# An antibody Fv against the helical face of SdhE

The surface covered by this binder was a helical stretch rich in arginine and tyrosine, an adjoining loop, and charged helical residues beyond it. It belongs to the FAD assembly factor SdhE from Alphaproteobacteria. All structures were computed, as was every judgment of whether a mutation raised, lowered or preserved binding; nothing was measured.

Target sequence: MPESRDQRIRRLIYRSAYTGTRETDKLLGAFAREFLPVMDDAELTAYEDMLDYGDPDIWGWTSGQVELPDDINNSALDRLIAWVRSNPAL

Starting antibody Fv: VH: QVQLQESGPGLVAPSQSLSITCTVSGFSLSSYIVNWVRQPPGKGLEWLGMILPNGRAEYNSALKSRLSISKDNSKSQVFLKMNSLHTDDTARYYCARDEMFVFDYWGQGTTLTVSS VL: DIVLTQSPASLSASVGETVTITCRASGNISWFFAWYQQKQGKSPQLLVYYVSDLADGVPSRFSGSGSGTQYSLKINSLQPEDFGSYYCQHTYELPVTFGGGTKLEIK

Modelled complex:
């Protein structure tokens, strides 16, 4: 059977929460649990592509430690960064 | 076929250390999380922690200062160490495989008694 | 920590009866909810996962349901092999926690 949307969402949440460093997994896990269930297929694909950047890069960009390069264009990453900025308690 | 089997010392004195080994077969520790759970006699289940495929461990905060979870992928073994044992640590100790947020296979468990 | 409050703590029922065990979470849990059956002297066994999916080999007389903070396990037409203890569990976030258990005994 092809992967259902629910199976894809669960797989991406699992990958977000349990495959990296403690700090990045906590951040990505919280974001994924809140937002992946309401994303369409194109948004889920952008999110899956974002995960391929790797935890150190994602952490650097979302924590503000590293400036986002001009050649990185990913709508899920933009949404994650915006979410982190509007939720400083994260 | 997926199997997990715990082995440990059985009886340990207070203040000593515990080492329990979970030996797995039918799956790779490089692909699956393994969780540790304990159950005191006549009581419920308490999650102790887990070891991720990449080797990172997470712990129940109540026990974190006394726990260490590690593994050897090539031997298909996961190790639980607990220091400074109390009589309250008397329990049956289980390891369980995590398949996508589900503890789908459990070992038979091994009983630890902490007594003078 | 998400606390799971399971009720009742114990339950007596006859073969053929239908029973319901409930589990209340202190926070919302999406799909990250399971039920385990534990027979005396044995390890827990997965019964229901992702709220309502039956584990392999589990008879259709078992059903899980719920959403948000309220979850239930229903056992239709109890059989002798159904007596034992039942635990709910979440894996929504760390730490993983279990309900306090329900001991189901023969009346």
């Amino acid at each position: 059977m092809p992967e259902s949307r629910d199976q894809r969402i669960r797989r991406l949440i699992y990958r977000s929460a349990y495959t990296g460093t403690r700090e990045t997994d906590k951040l990505l896990g919280a974001f994924a649990r809140e937002f992946l269930p309401v994303m369409d297929d194109a948004e889920l694909t952008a999110y899956e592509d974002m995960l391929d950047y790797g935890d150190p890069d994602i952490w650097g960009w979302t924590s503000g430690q590293v400036e986002l390069p001009d050649d990185i264009n990913n709508s899920a990453l933009d949404r994650l960064i915006a979410w982190v900025r509007s939720n400083p308690a994260l | 076929q997926v199997q997990l089997q715990e082995s440990g010392p059985g009886l340990v004195a207070p203040s000593q250390s515990l080492s329990i080994t979970c030996t797995v077969s039918g799956f790779s520790l490089s692909s699956y999380i393994v969780n540790w759970v304990r159950q005191p006699p006549g009581k419920g289940l308490e999650w102790l922690g887990m070891i991720l495929p990449n080797g990172r461990a997470e712990y129940n905060s109540a026990l974190k200062s006394r726990l260490s979870i590690s593994k050897d992928n090539s031997k298909s073994q996961v190790f639980l160490k607990m220091n400074s044992l109390h009589t309250d640590d008397t329990a049956r100790y289980y390891c369980a495989r995590d398949e996508m947020f589900v503890f789908d296979y459990w070992g038979q468990g091994t009983t630890l008694t902490v007594s003078s | 920590d998400i606390v799971l409050t399971q009720s009742p703590a114990s339950l007596s029922a006859s073969v053929g009866e239908t029973v319901t065990i409930t589990c209340r979470a202190s926070g919302n849990i999406s799909w990250f909810f399971a039920w385990y059956q534990q027979k005396q002297g044995k390890s827990p066994q997965l019964l229901v996962y992702y709220v309502s999916d039956l584990a392999d080999g589990v008879p259709s007389r078992f059903s899980g349901s719920g959403s948000g903070t309220q979850y239930s396990l229903k056992i239709n037409s109890l059989q002798p092999e159904d007596f034992g203890s039942y635990y709910c569990q979440h894996t929504y976030e760390l730490p993983v926690t279990f309900g306090g258990g329900t001991k189901l005994e023969i009346k």

Residues prefixed H: or L: belong to the binder's heavy or light chain, and unprefixed residues belong to the target. Numbering is sequential along each chain and follows no antibody scheme.

In the starting model, CDR-H3 lay against Arg11, Ile13, Tyr14 and Tyr18. CDR-H1 shared both tyrosines, while CDR-H2 ran from Tyr18 along the Gly20 loop to Arg22 and Asp25. The light chain covered Ile9, Arg10, Ile13 and Arg33.

## Around Tyr14, Tyr18 and Arg10

Round 1 tested H:p.Ile33Tyr/L:p.Leu94Phe. H:Ile33, in CDR-H1, rested against Tyr14 and Tyr18, and L:Leu94, in CDR-L3, grazed Tyr18. Due to these mutations, the predicted interaction was severely undermined. The complex could not be modelled with confidence. Two added rings may have crowded Tyr18, although neither mutation was tested alone.

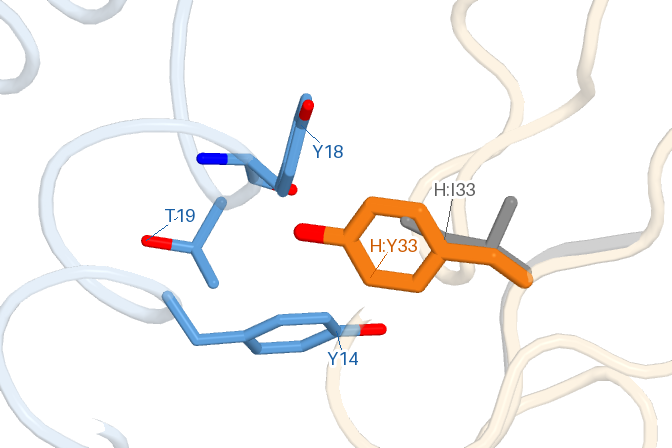
H:p.Ile33Tyr laid onto the earlier design's pose near Tyr14, Tyr18 and Thr19, with the old side chain gray, the new one orange and target residues blue. In every panel, a dashed line is a polar contact in that particular model; the text follows the consensus of the predictions, so the two can differ.

Round 2 introduced H:p.Phe101Asn in CDR-H3, where the phenylalanine contacted Ile13, Tyr14 and Tyr18. When binding was computed, the result was a large loss relative to the best design so far. No reliable pose emerged. A small polar amide probably could not replace a broad ring on this hydrophobic patch.

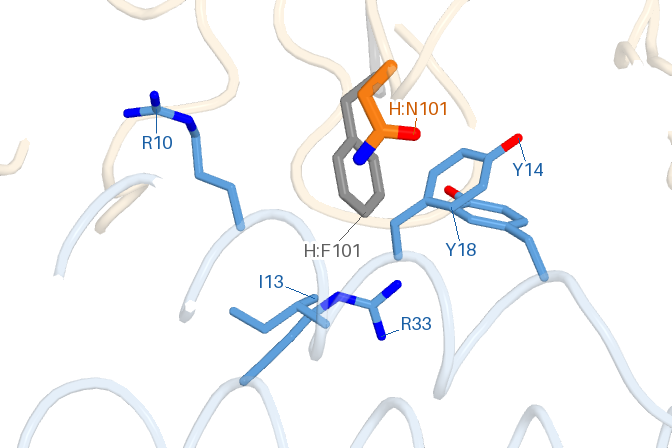
H:p.Phe101Asn with Arg10, Ile13, Tyr14, Tyr18 and Arg33.

Round 3 combined L:p.Tyr50Arg/L:p.Leu94Phe. L:Tyr50, in CDR-L2, lay against Arg10, while L:Leu94 sat at the edge of Tyr18. In this variant, the modelled interaction was greatly weakened, and the binder's placement was uncertain. An arginine facing Arg10 could be repelled, but L:Phe94, shared with round 1, was also a suspect.

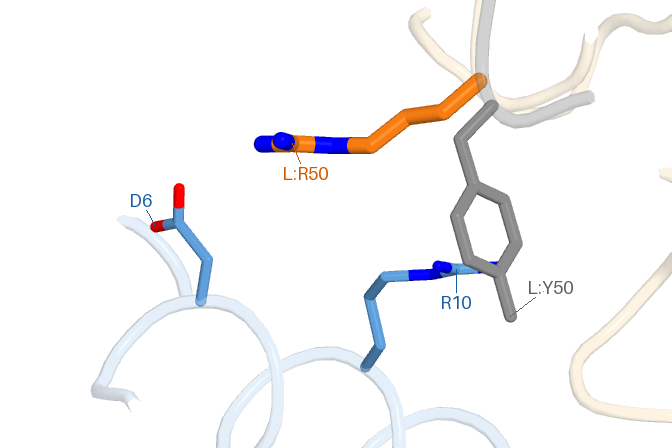
L:p.Tyr50Arg with Asp6 and Arg10.

Round 4 tried H:p.Met50Trp/H:p.Asp98Trp. H:Met50, in CDR-H2, contacted Tyr18, and H:Asp98, in CDR-H3, only brushed Tyr14. With the best design so far as the baseline, the pair sharply lowered predicted affinity. There was no trustworthy structure to inspect, but two indole rings may have needed more room than the target's tyrosines left.

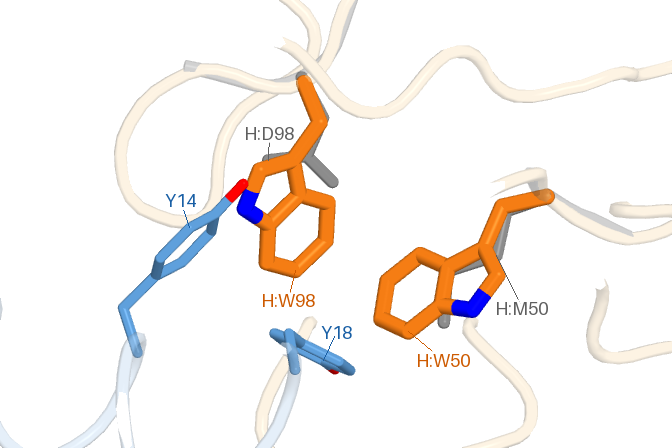
H:p.Met50Trp/H:p.Asp98Trp laid onto the earlier design's pose, with Tyr14 and Tyr18.

Round 5 changed the tyrosine against Arg10 by itself, with L:p.Tyr50Val. The interaction made by this variant was predicted to keep about the same strength, and the starting design stayed in place. Valine still reached Arg10. H:Asp98 gained a hydrogen bond to Tyr14 and the H:Met100 backbone gained one to Arg10, while H:Ile33 lost Tyr14. The aromatic ring appeared dispensable here.

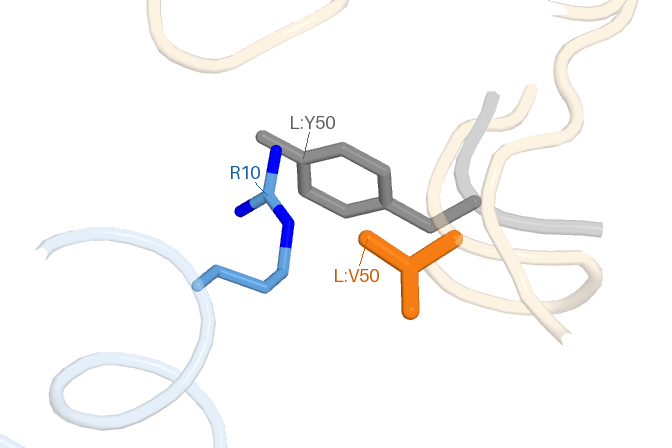
L:p.Tyr50Val with Arg10.

Round 6 made L:p.Tyr50Ile at the same Arg10 contact. Under this mutation, the computed interaction was essentially undisturbed, and the tyrosine was again kept. Isoleucine touched Arg10, and the hydrogen bonds of round 5 reappeared, but L:Trp31 lost Arg10 and H:Ile33 lost Tyr14. A branched hydrocarbon seemed an adequate neighbour for arginine, whose side chain is partly nonpolar.

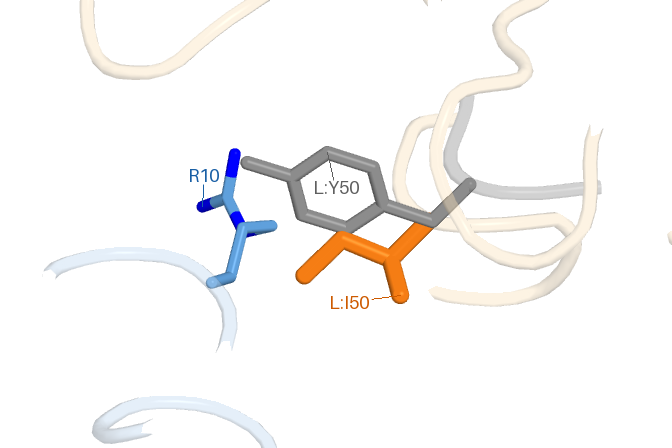
L:p.Tyr50Ile with Arg10.

Round 7 paired H:p.Ile33Asn/L:p.Leu94Thr, replacing the isoleucine against both target tyrosines and the leucine that skimmed Tyr18. Predicted binding came out roughly level with the best design so far, so neither mutation was carried forward. H:Asn33 hydrogen-bonded to Tyr14, and L:Thr94 made no lasting contact. The new bond may have offset the lost nonpolar contacts, since tyrosine offers a hydroxyl as well as a ring.

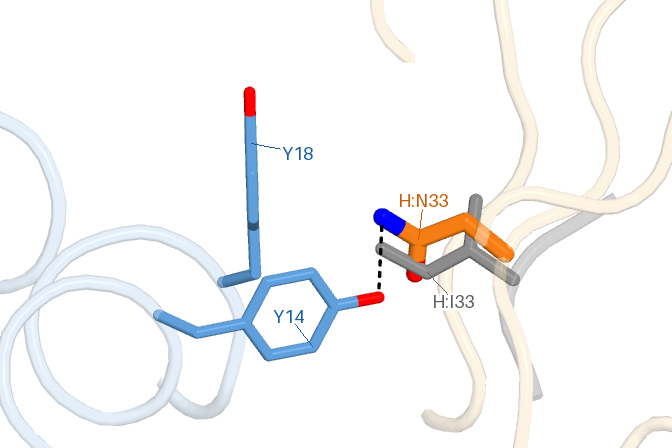
H:p.Ile33Asn with Tyr14 and Tyr18.

Round 8 tested H:p.Met100Glu/L:p.Val51Ala. H:Met100, in CDR-H3, lay along Arg11 and Tyr14, whereas L:Val51, in CDR-L2, had no steady contact with the target. In this variant, the predicted interaction was strengthened, and both mutations were carried forward.

H:Glu100 kept the methionine's contacts, L:Ala51 stayed clear, and H:Asp98 gained a hydrogen bond to Tyr14. That bond had appeared in rounds 5 and 6 without a net gain. A negative charge plausibly suited this arginine-rich helix, but no salt bridge was seen, and the two mutations were not separated.

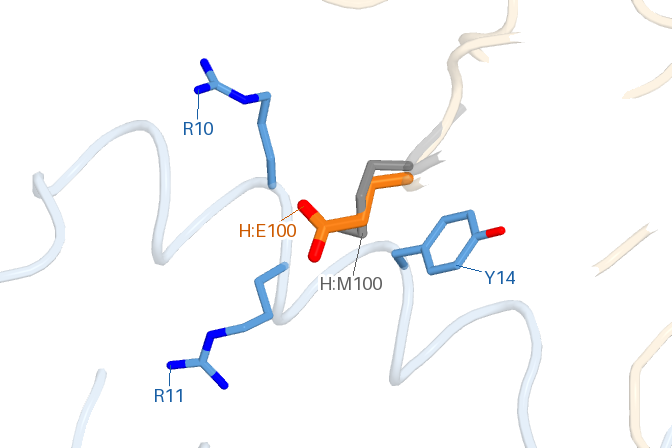
H:p.Met100Glu with Arg10, Arg11 and Tyr14.

## The Gly20 loop, CDR-H3 and the Arg33 edge

Round 9 introduced H:p.Arg56Ile in CDR-H2. The arginine hydrogen-bonded to the Gly20 backbone, lay against Thr21 and the like-charged Arg22, and formed a salt bridge with Asp25. Against the best design so far, the mutation lowered predicted affinity steeply, leaving no dependable pose. Isoleucine can supply neither a side-chain hydrogen bond nor a charge, which probably outweighed any relief from repulsion by Arg22.

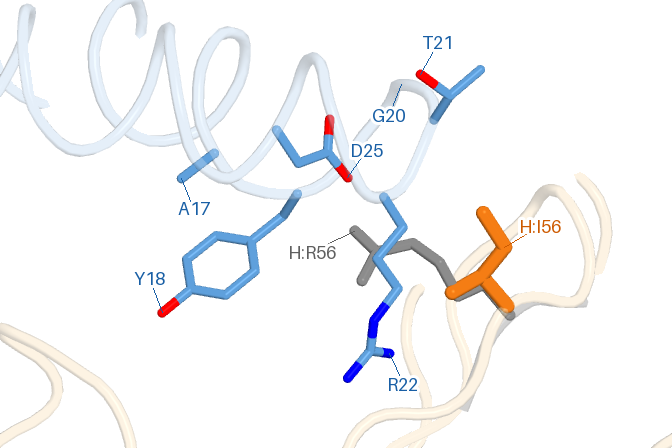
H:p.Arg56Ile with Ala17, Tyr18, Gly20, Thr21, Arg22 and Asp25.

Round 10 combined H:p.Phe103Trp/L:p.Val96Ile, in CDR-H3 and CDR-L3. Neither original residue touched the target consistently. The modelled interaction gained strength over the best design so far, and both mutations were retained. The new side chains also stayed off the target, but L:Phe32 picked up Arg33 while L:Trp31 let go of Ile9. These shifts did not clearly explain the gain; fuller packing within the Fv may have adjusted the loops.

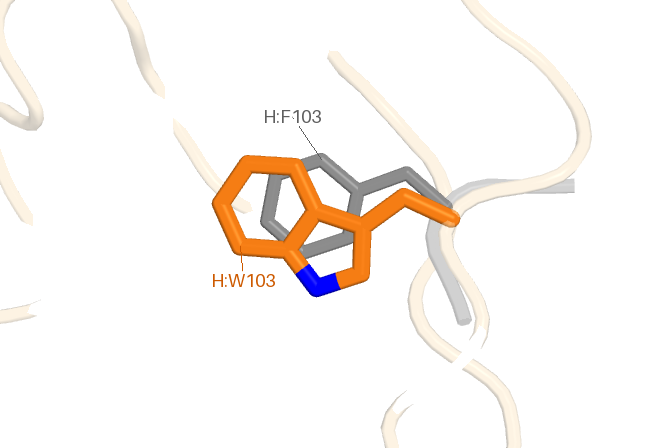
H:p.Phe103Trp, with no target residue close enough to be drawn.

Round 11 tried H:p.Ala57Met/L:p.Tyr92Asp. H:Ala57, in CDR-H2, hydrogen-bonded to Arg22 through its backbone. L:Tyr92, in CDR-L3, did likewise with Arg33 and also rested against it. Due to this pair, the computed interaction was badly undermined.

Both backbone bonds survived, but L:Asp92 neither packed against Arg33 nor formed a salt bridge. L:Phe32 lost Arg33 too, and H:Asp98 lost a hydrogen bond to Tyr14, although H:Arg56 and L:Trp31 gained contacts. Arg33 may have preferred aromatic cover to a short acid, though H:Met57 could have contributed.

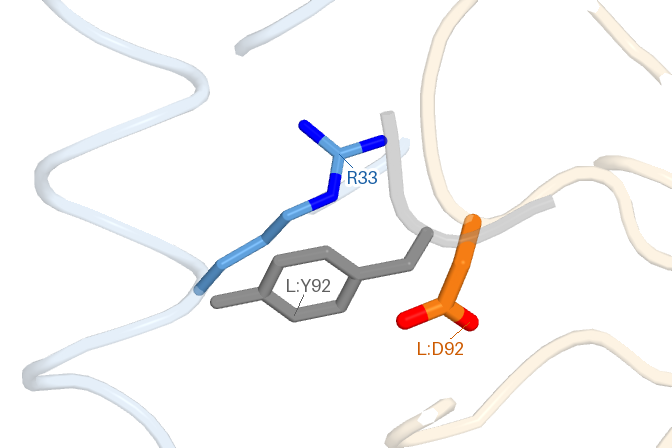
L:p.Tyr92Asp with Arg33.

Round 12 made H:p.Phe101Leu, replacing the ring against Ile13, Tyr14 and Tyr18. Computed binding showed a large loss relative to the best design so far. Leucine held both tyrosines but missed Ile13. H:Asp98 also lost its hydrogen bonds to Tyr14, and H:Glu100 lost Arg11. Together with round 2, this suggested that the site needed the ring's size and shape, and that hydrophobicity alone was insufficient.

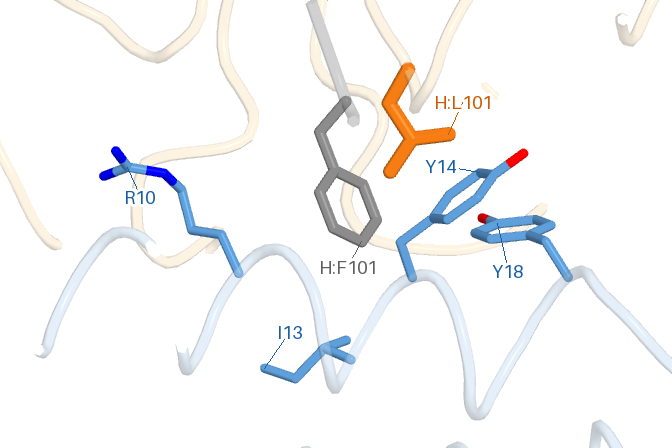
H:p.Phe101Leu with Arg10, Ile13, Tyr14 and Tyr18.

Round 13 tested H:p.Glu100Pro/L:p.Tyr50Val. H:Glu100 lay against Arg11 and Tyr14, and L:Tyr50 against Arg10. In this variant, the predicted interaction was much weakened.

H:Pro100 kept Tyr14 and made a backbone hydrogen bond to Arg10, but lost Arg11, while L:Val50 only grazed Arg10. CDR-H2 lost contacts with Gly20, Thr21 and Arg22, and L:Asp53 came near the like-charged Asp6. Because valine had been tolerated in round 5, proline was the likelier cause, although the background had since changed.

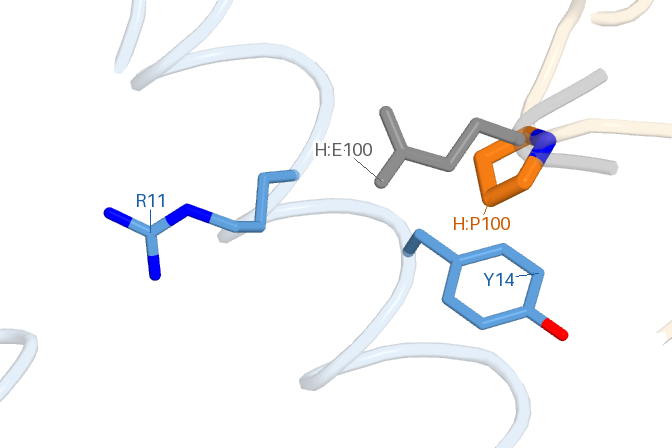
H:p.Glu100Pro with Arg11 and Tyr14.

Round 14 paired H:p.Glu58Arg/H:p.Glu100Ser. H:Glu58, in CDR-H2, formed a salt bridge with Arg22, and H:Glu100 contacted Arg11 and Tyr14. With the best design so far as the baseline, these mutations greatly lowered expected affinity.

H:Arg58 bridged to Asp25 instead and hydrogen-bonded to the backbone of Gly20 and Thr21, while H:Asn54 lost its bond to Gly20. H:Ser100 hardly reached Tyr14 and missed Arg11. Removing two acids from a binder facing so many arginines probably cost more than the new bonds returned.

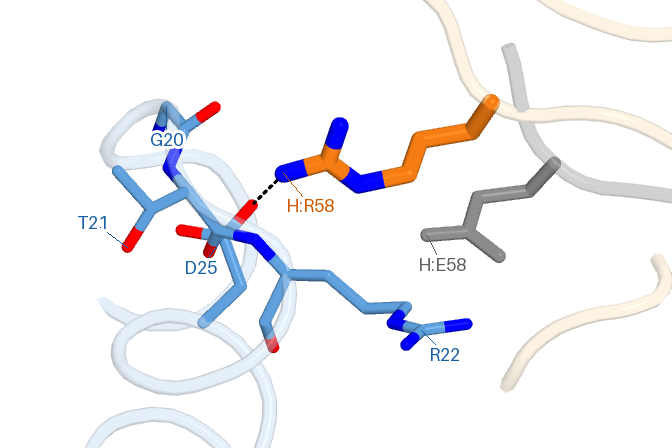
H:p.Glu58Arg with Gly20, Thr21, Arg22 and Asp25.

## The rim around Tyr18

Round 15 introduced H:p.Leu52Phe in CDR-H2, where leucine rested against Tyr18. The modelled interaction lost much of its strength against the best design so far. Phenylalanine still touched Tyr18 and nothing else changed, so the contacts did not explain the loss. The rigid ring may simply have fitted less well.

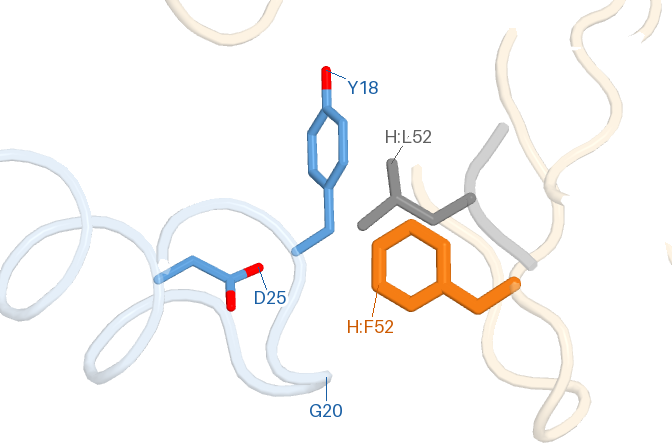
H:p.Leu52Phe with Tyr18, Gly20 and Asp25.

Round 16 combined H:p.Ile33Tyr/L:p.Tyr92Trp, enlarging the residue against Tyr14 and Tyr18 and the one against Arg33. Due to these mutations, the predicted interaction was heavily undermined, and no credible pose was found. H:Tyr33 had now accompanied a large loss with two different partners, which suggested crowding there without excluding a cost from L:Trp92.

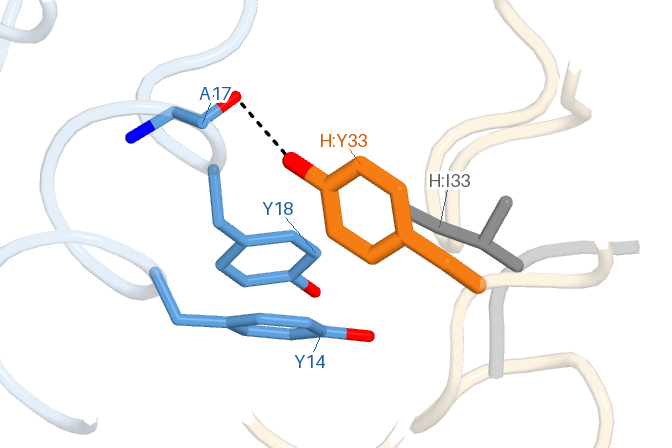
H:p.Ile33Tyr with Tyr14, Ala17 and Tyr18.

Round 17 tried H:p.Ile33Val/H:p.Phe101Glu. Both original residues contacted Tyr14 and Tyr18, and the phenylalanine also reached Ile13. Predicted binding fell far below that of the best design so far, and the pose was unresolved. Given the single mutations of H:Phe101, exchanging its ring for a charge was probably enough to explain this; the valine's effect remained unknown.

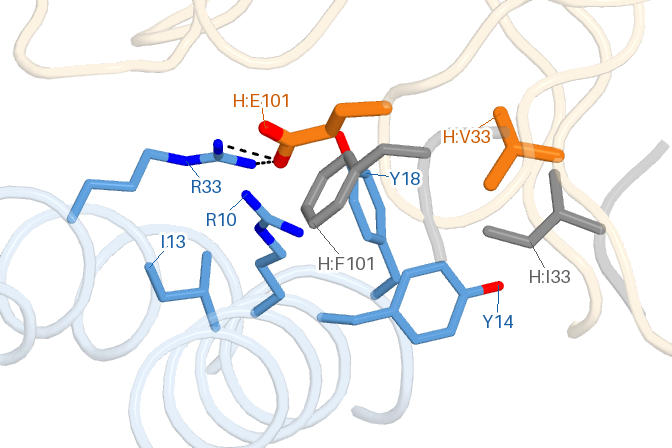
H:p.Ile33Val/H:p.Phe101Glu with Arg10, Ile13, Tyr14, Tyr18 and Arg33.

Round 18 made H:p.Pro53Met in CDR-H2, where proline just brushed Tyr18. In this variant, the computed interaction was strengthened, and the mutation was kept. Methionine only skimmed Tyr14, but L:Leu94 now settled against Tyr18. The benefit may have been indirect, with a less constrained loop letting the binder sit more closely around that tyrosine.

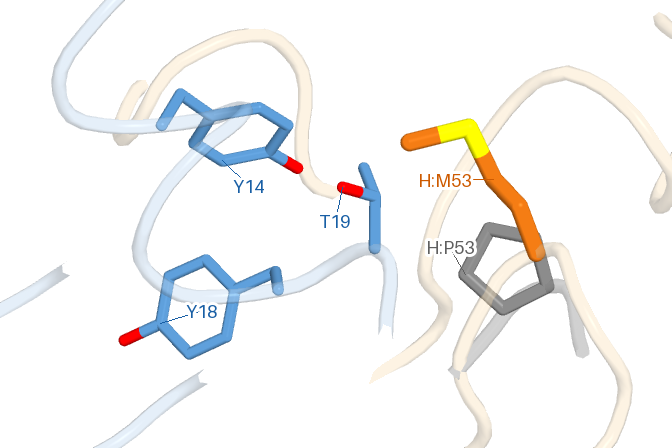
H:p.Pro53Met with Tyr14, Tyr18 and Thr19.

## The whole interface

The best design overall came from round 18 and carried H:p.Pro53Met/H:p.Met100Glu/H:p.Phe103Trp/L:p.Val51Ala/L:p.Val96Ile. It was predicted to bind far better than the starting design, and its interface was modelled with confidence.

Final design: VH: QVQLQESGPGLVAPSQSLSITCTVSGFSLSSYIVNWVRQPPGKGLEWLGMILMNGRAEYNSALKSRLSISKDNSKSQVFLKMNSLHTDDTARYYCARDEEFVWDYWGQGTTLTVSS VL: DIVLTQSPASLSASVGETVTITCRASGNISWFFAWYQQKQGKSPQLLVYYASDLADGVPSRFSGSGSGTQYSLKINSLQPEDFGSYYCQHTYELPITFGGGTKLEIK

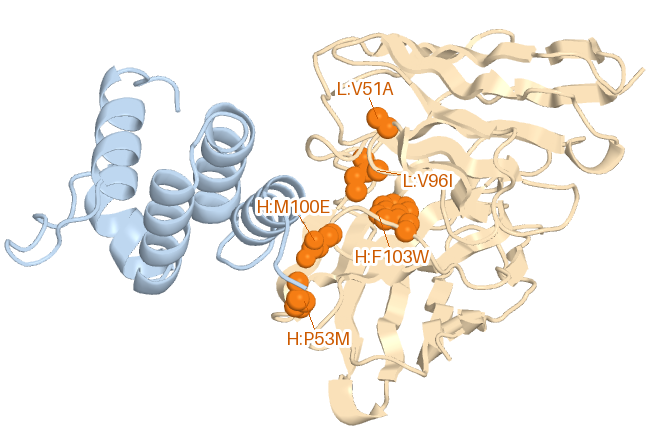
The final complex, with the target pale blue, the binder pale orange and side chains that differ from the start as orange spheres.

The predictions favored an interface centred on Ile13, Tyr14 and Tyr18. H:Phe101 spanned this patch, and no replacement tried was tolerated. Around it, they favored moderately sized side chains at H:Ile33, H:Met50, H:Leu52 and L:Leu94, with H:Asp98 hydrogen-bonding to Tyr14.

At the edges, the predictions favored H:Arg56 for the Gly20 backbone and Asp25, H:Glu58 for Arg22, the long acidic H:Glu100 beside Arg11, and aromatic cover of Arg33 by L:Tyr92 and L:Phe32. Arg10 accepted tyrosine, valine or isoleucine from light-chain position 50. Positions with little or no direct contact were also worth varying, since each gain involved at least one.

The changes to avoid, on these predictions and with less certainty where mutations came in pairs, were new bulky rings around Tyr14 and Tyr18, added positive charge facing the target's arginines, proline or serine at heavy-chain position 100, and loss of H:Phe101 or H:Arg56.